# Reshaping a minibinder against a UspA domain-containing protein

The site on this UspA domain-containing protein poses a mixed chemical problem. A β-strand offers backbone hydrogen bonds, while greasy patches lie beside charged helical side chains. A binder has to cover the hydrocarbon without stranding polar groups away from water.

Target sequence: MAALMNEPAKKAGLPNREDEFVPQRIAGPVVAGVVPGQPPAVVHSAARLAYSLNVKLICAYVDITSYLSNERDDQDLLQSTGEDGTVDDVEQTSAHLREHLQAVLGKAGIRWSLLTLVGEPARALARLADSADASVIVVGTREGRVGARLEQLLLGSVAVHLTHRQARPVVVVPLAPQRRHRPKEDG

Starting 64-residue binder: MITEEELRKYLTDEDYELFKKAKKEERKDAVYYYGKSKDGSFIKIRIPKDNDDVIIIIALPPND

Computed backbone of the complex, before any changes:
């Protein structure tokens, strides 16, 4: 009799009040900002999230260098017959990065892809996340990379810029944690 | 090789309109698409034939 009067299951459908949390499964992909030579922690964290959520992982490399040189007419890029620098450079970087991601992710049993974008990283990632209806954007910090000063100046605030450009959650993966005793040493 | 349906998921509506009217060039290892809008934005897409990756180059106007 109690099983036939399972009225709590109907009430468990939860009324739709304005402030109430209505449980919904995450369905959108994880978008991860990736760069060549970055520590594996960013891809590992993003992959762990995608695996746990049972969603696709979209790895997005945003090439700012080609963006800085793409102010020229793109007709010149289309008409190039020899060393078309923009597409060929991006292709080589993308191929190297794909080989690395294949080594890291290829046996993980998750769906993943690599997209290569050109432009300002936070803007490009925000646009991609909106287009793909992403659930979360994962980025790392740039601290600790030797020889990456230009990238730190332009990319060191990607997470902050993302919080100003879009509303999806941003997961920031520390790449170069400072030593625990650095305040004592400095002070 | 990714499908057009899958590629569509990576493109905004504006990017997709550029893609639809883009010049197509087939090469031995990939298919290339080149599109340009009148505001100076352009799209360049490389779809490799031997894997499911894609390179999408979107040049956006400078920040206002």
């Amino acid at each position: 009799m109690a099983a036939l009067m399972n009225e709590p299951a109907k009430k468990a459908g939860l009324p739709n009040r304005e402030d109430e949390f209505v449980p919904q499964r995450i369905a959108g992909p994880v978008v991860a900002g990736v760069v060549p030579g970055q520590p594996p922690a960013v891809v590992h964290s993003a992959a762990r999230l995608a695996y746990s959520l049972n969603v696709k992982l979209i790895c997005a490399y945003v090439d700012i260098t080609s963006y800085l040189s793409n102010e020229r007419d793109d007709q010149d890029l289309l008409q190039s017959t020899g060393e078309d620098g923009t597409v060929d450079d991006v292709e080589q970087t993308s191929a190297h990065l794909r080989e690395h991601l294949q080594a890291v992710l290829g046996k993980a049993g998750i769906r993943w892809s690599l997209l290569t974008l050109v432009g300002e990283p936070a803007r490009a990632l925000a646009r991609l996340a909106d287009s793909a209806d992403a659930s979360v954007i994962v980025v790392g910090t740039r601290e600790g990379r030797v020889g990456a000063r230009l990238e730190q100046l332009l990319l060191g605030s990607v997470a902050v810029h993302l919080t100003h450009r879009q509303a999806r959650p941003v997961v920031v993966v520390p790449l170069a944690p400072q030593r625990r005793h650095r305040p004592k040493e400095d002070g | 090789m990714i499908t057009e349906e899958e590629l569509r998921k990576y493109l905004t509506d504006e990017d997709y309109e550029l893609f639809k009217k883009a010049k197509k060039e087939e090469r031995k290892d990939a298919v290339y698409y080149y599109g340009k809008s009148k505001d100076g934005s352009f799209i360049k897409i490389r779809i490799p034939k031997d894997n499911d990756d894609v390179i999408i180059i979107i040049a956006l106007p400078p920040n206002d």

All structures and outcomes here are computed, and none has been confirmed by experiment.

At the start, binder V54 and I56 pair through their backbones with the target strand at L114 and T116, while binder I55 and I57 lean against a neighboring helix. Each round makes replacements in the binder and compares the result with the reference, the best design so far.

## Round 1: K9R/Y10P/I56L

In the binder's first helix, K9 grazes target S131 and A132, while Y10 hydrogen-bonds to target K56 and S113 and rests on target I58 and L115. Binder I56 covers target L115 and L117.

K9R/Y10P/I56L is predicted to make the binder less sticky. No reliable pose emerges. Proline disrupts helices and leucine favors strands less than isoleucine does, so either could contribute.

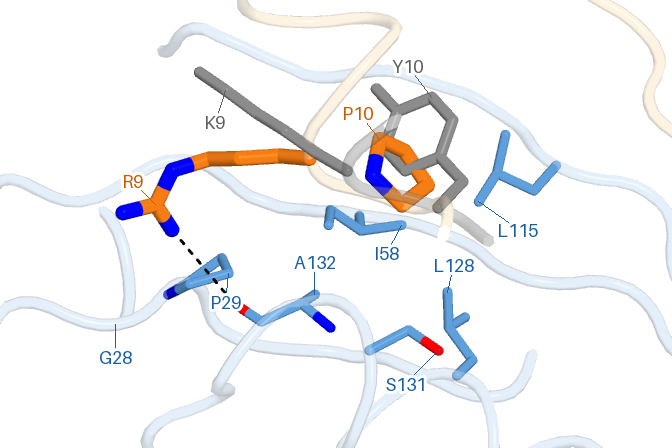
Y10P and K9R near target I58, L115 and S131, with old side chains gray, new ones orange and target residues blue. Throughout, dashed lines are the polar contacts of just the one model drawn; the text counts only contacts that most of the models share.

## Round 2: Y10E/K44D/N63L

Alongside Y10, this round changes K44, a strand residue salt-bridged to target D84, and N63, a loop residue with no steady partner.

The computed effect is detrimental, and the binder's placement is uncertain. Plausibly, glutamate suits the greasy patch poorly, and aspartate repels target D84.

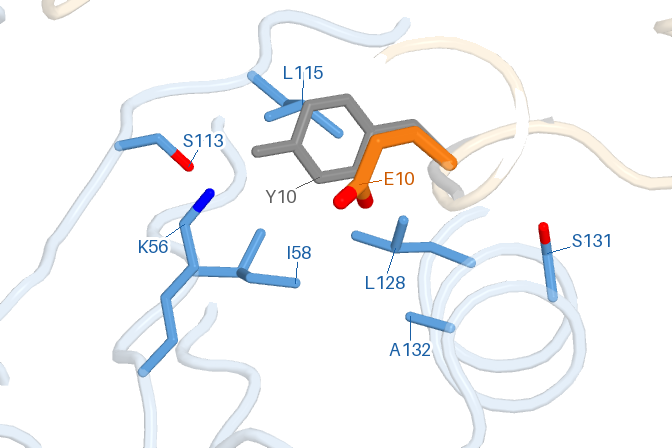
Y10E, overlaid on the earlier pose, near target K56, I58 and L115.

## Round 3: L11H/Y32H/K36H

Loop residue L11 brushes target S131. On the binder's second strand, Y32 hydrogen-bonds to target E91 and K36 lies against target D74.

With these histidines in place, predicted binding falls, and no dependable pose remains. Shorter and mostly neutral, histidine may serve these acidic partners less well.

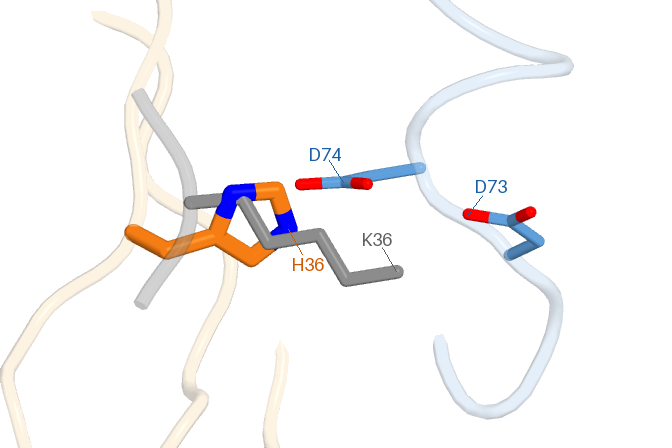
K36H, overlaid on the earlier pose, near target D73 and D74.

## Round 4: D15E/K21L/K44R

In the binder's second helix, D15 forms a salt bridge with target R127, and K21 has no steady contact. K44 pairs with target D84.

This variant is predicted to bind far better and becomes the reference. E15 keeps its bridge, L21 stays out of contact, and R44 now lies on target V87 and bridges to target E91. Arginine's long reach and flat, charged tip may suit that mixed surface. However, the pose also shifts, costing Y10 its bond to target K56, and no single replacement can take the credit.

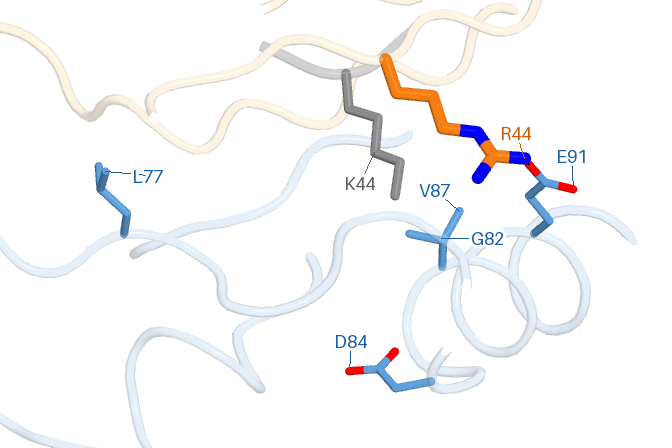
K44R near target D84, V87 and E91.

## Round 5: F42I/D53E/I57V

Strand residue F42 touches target T81, and I57 meets target V87 and V118. Loop residue D53 lies against target R98 and L114, salt-bridging the first and hydrogen-bonding to the backbone of the second.

Modelled binding is judged far worse, with no trustworthy pose. Glutamate keeps the charge, but its extra carbon may spoil that two-partner geometry.

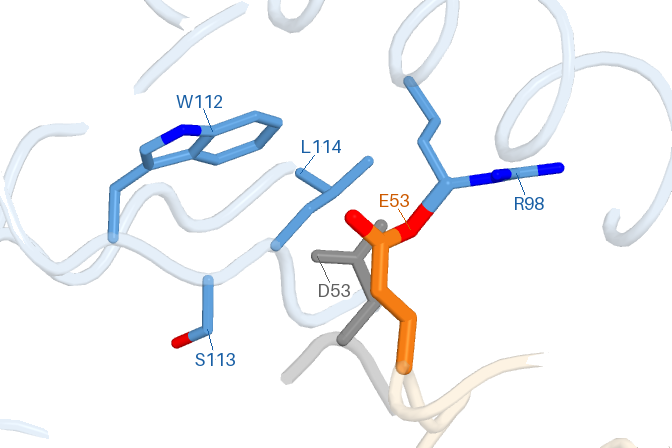
D53E near target R98 and L114.

## Round 6: K9S/Y10W/P62Y

K9 skims target S131 and A132, Y10 now covers target I58, L115 and L128, and loop residue P62 just reaches target D74.

These replacements render the binder much less sticky in the prediction, leaving its position unresolved. Tryptophan may be too bulky for the patch, though it is not tested alone.

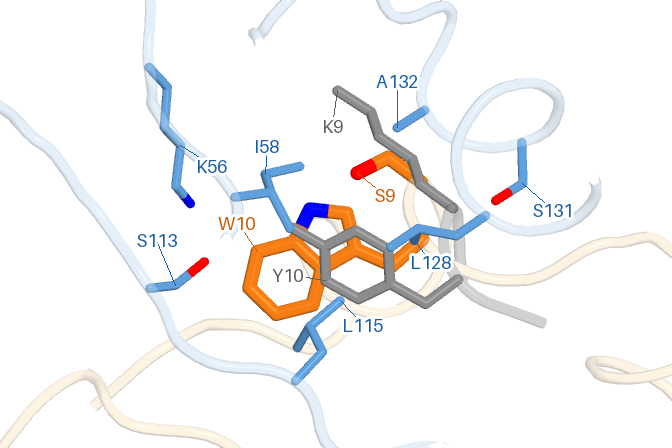
Y10W and K9S near target I58, L115, L128 and S131.

## Round 7: N51T/I58A

Loop residue N51 rests against target R98. Binder I58, on the pairing strand, only grazes target L78 and R127.

The predicted effect is favorable, and this variant becomes the reference. T51 still meets target R98, A58 brushes target V118, and binder K9 gains a backbone hydrogen bond to target S131. Trimming a little-used side chain may let the binder settle, but the two replacements cannot be separated.

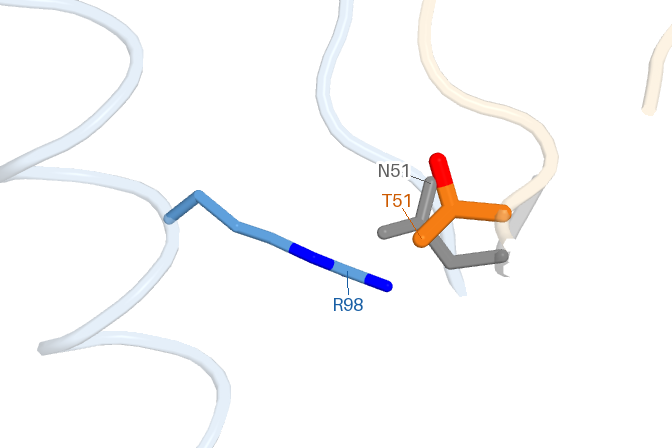
N51T beside target R98.

## Round 8: I55V/I57V

Binder I55 lies against target E91, S94 and T116, and I57 against target V87, V90 and V118.

With both valines in place, predicted binding falls steeply and no convincing pose appears. Each replacement removes one carbon, and together they may loosen the packing.

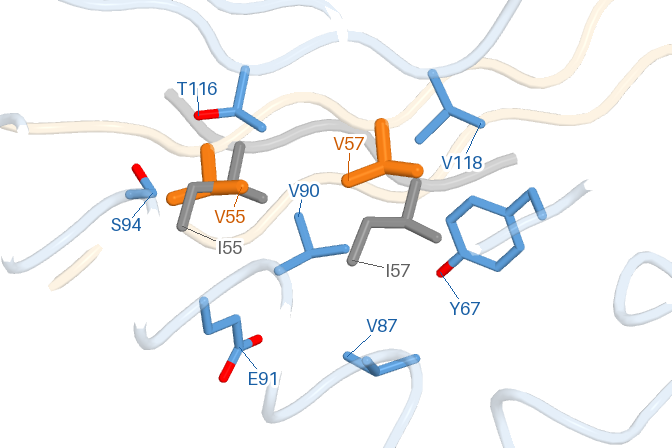
I55V and I57V near target V87, V90, E91, S94, T116 and V118.

## Round 9: Y10F/L11V/R46K

Y10 covers target L115 and L128 and makes a backbone hydrogen bond with target R127. L11 lightly touches that arginine, and strand residue R46 skims target E91.

Next to the reference, the variant is expected to bind far worse, and it finds no reliable placement. The contacts do not explain so large a loss from such conservative changes.

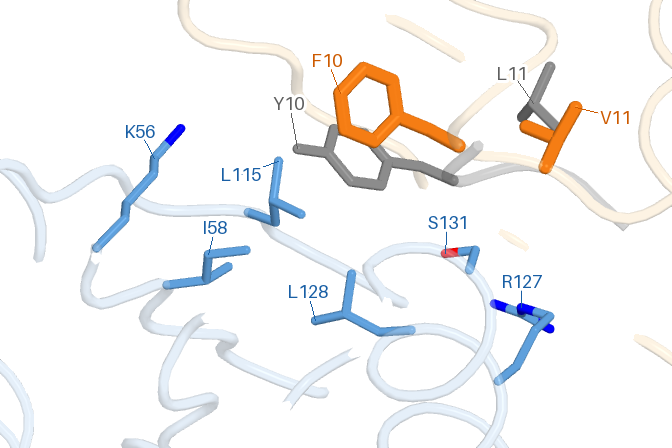
Y10F and L11V near target L115, R127 and L128.

## Round 10: I57V/P61M

I57 sits against target V87, V90 and V118, while loop residue P61 has no lasting contact.

Computed binding is judged far worse, and the pose is uncertain. Lost packing or a more flexible tail might contribute, but neither is isolated.

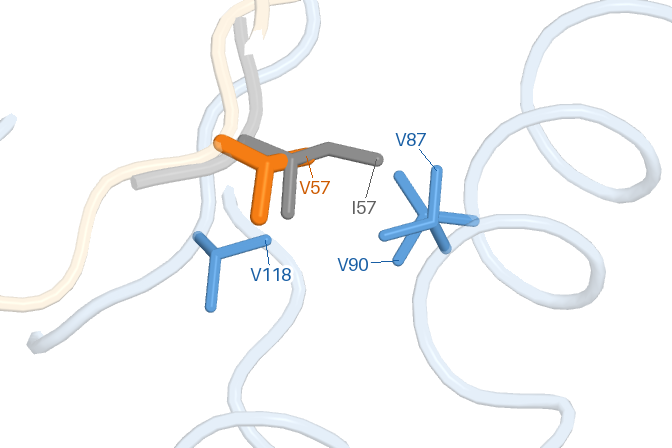
I57V near target V87, V90 and V118.

## Round 11: Y10L/E15H

Y10 engages target L115, L128 and R127, and E15 salt-bridges that same arginine.

The pair is predicted to make the binder much less sticky. In a shifted pose, L10 still covers both target leucines but lacks the backbone bond, and H15 merely brushes target V118. Losing both links to target R127 is a plausible cause.

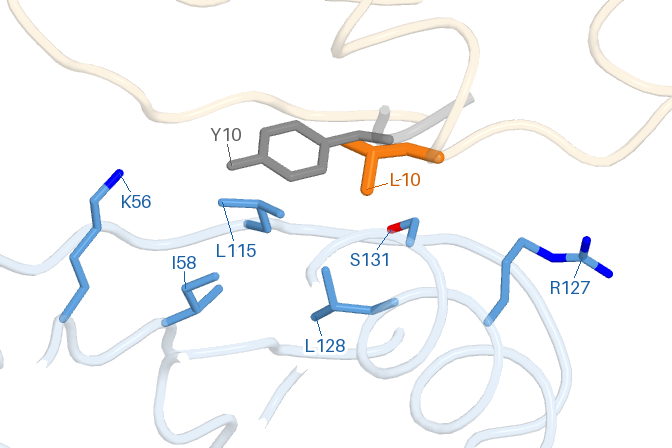
Y10L near target L115, R127 and L128.

## Round 12: L11D/V54F

L11 grazes target R127. V54 pairs with the backbone of target L114 and T116 and rests on target L115.

The modelled effect is strongly detrimental, with no dependable pose. A phenyl ring could crowd the paired strands, and a charge at position 11 could disturb the binder's own packing.

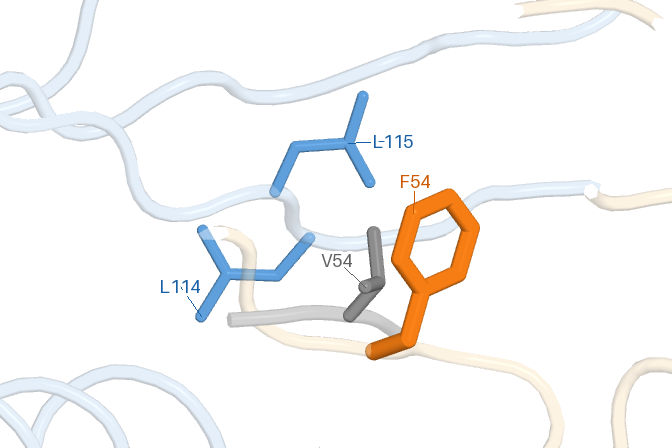
V54F near target L114 and L115.

## Round 13: I55V/I57V/P61M

I55 meets target E91, S94 and T116, I57 meets target V87, V90 and V118, and P61 has no steady partner.

With all three replacements in place, predicted binding falls. V57 keeps its three partners and M61 gains none, but V55 retains only target T116, suggesting that isoleucine is needed there to reach the helix. The contacts do not explain why this loss is smaller than in rounds 8 and 10.

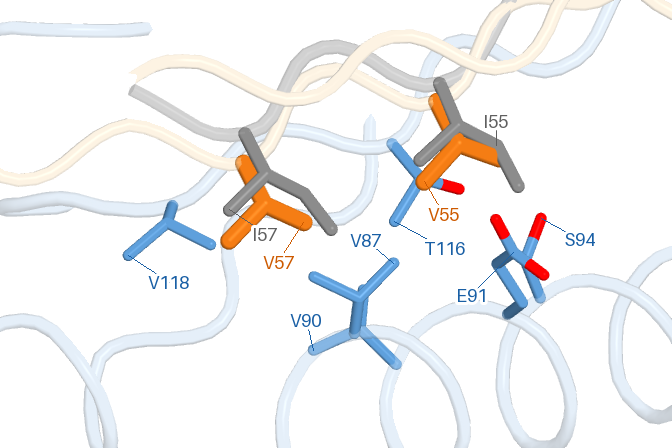
I55V and I57V near target V87, V90, T116 and V118.

## Round 14: I55K/L60N/P62R

I55 spans target E91, S94 and T116. Loop residues L60 and P62 make no steady contact.

The variant is predicted to bind far worse, and no credible pose results. Although target E91 offers an opposite charge, flexible lysine may fill this space less well than branched isoleucine.

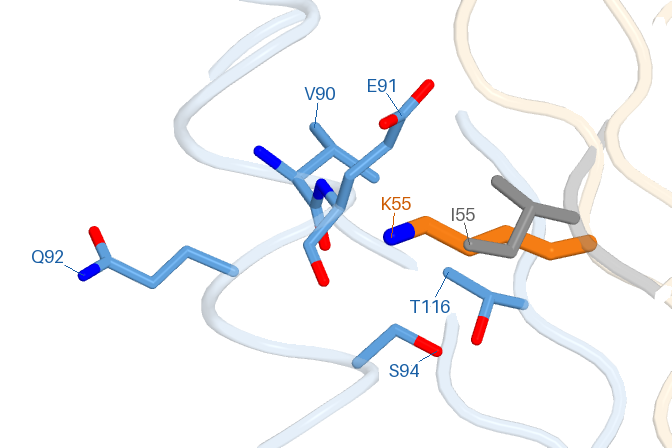
I55K, overlaid on the earlier pose, near target E91, S94 and T116.

## Round 15: L21Q/I57V/A59I

L21 has no steady target contact, I57 covers target V87, V90 and V118, and strand residue A59 skims target N70 and L78.

Computed binding is judged better, making this the reference. Q21 stays out of contact, V57 keeps all three partners, and I59 packs against target S66. Binder F42 trades target L78 for E83, while Y10 loses its backbone bond to target R127. The larger residue at 59 may extend the strand's packing, though its share is unknown. Valine at 57, present in several weaker variants, is evidently tolerated here.

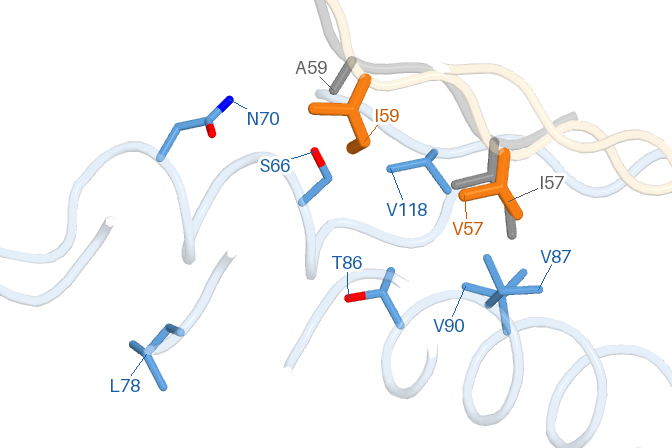
I57V and A59I near target S66, V87, V90 and V118.

## What this target wants

The best design overall comes from round 15 and carries D15E/K21Q/K44R/N51T/I57V/I58A/A59I. It has a confidently modelled interface and is predicted to bind far better than the starting design.

Final binder: MITEEELRKYLTDEEYELFKQAKKEERKDAVYYYGKSKDGSFIRIRIPKDTDDVIIVAILPPND

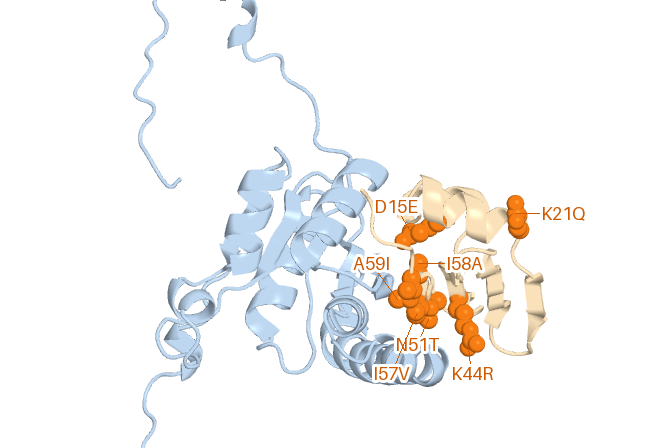
The final complex, with the target pale blue, the binder pale orange and side chains that differ from the start as orange spheres.

The predictions favor a binder strand that pairs with target L114 and T116 and carries branched hydrophobic side chains: V54 and I56 over target L115 and L117, I55 reaching target E91 and S94, valine or isoleucine at 57 against target V87, V90 and V118, and I59 beside target S66.

Around that core, they favor tyrosine at binder position 10 over target L115 and L128, since every variant replacing it fares worse, though always alongside other changes. They also favor complementary charges: in the final model, binder D53 pairs with target R98, binder R44 with target D84, and binder K36 with target E83.

Because no replacement is tested alone, the cautions are tentative. The predictions argue against extra bulk at binder position 54, a shorter or charged residue at 55, a longer acid at 53, and negative charge at 44, where the binder faces the target's acidic helix.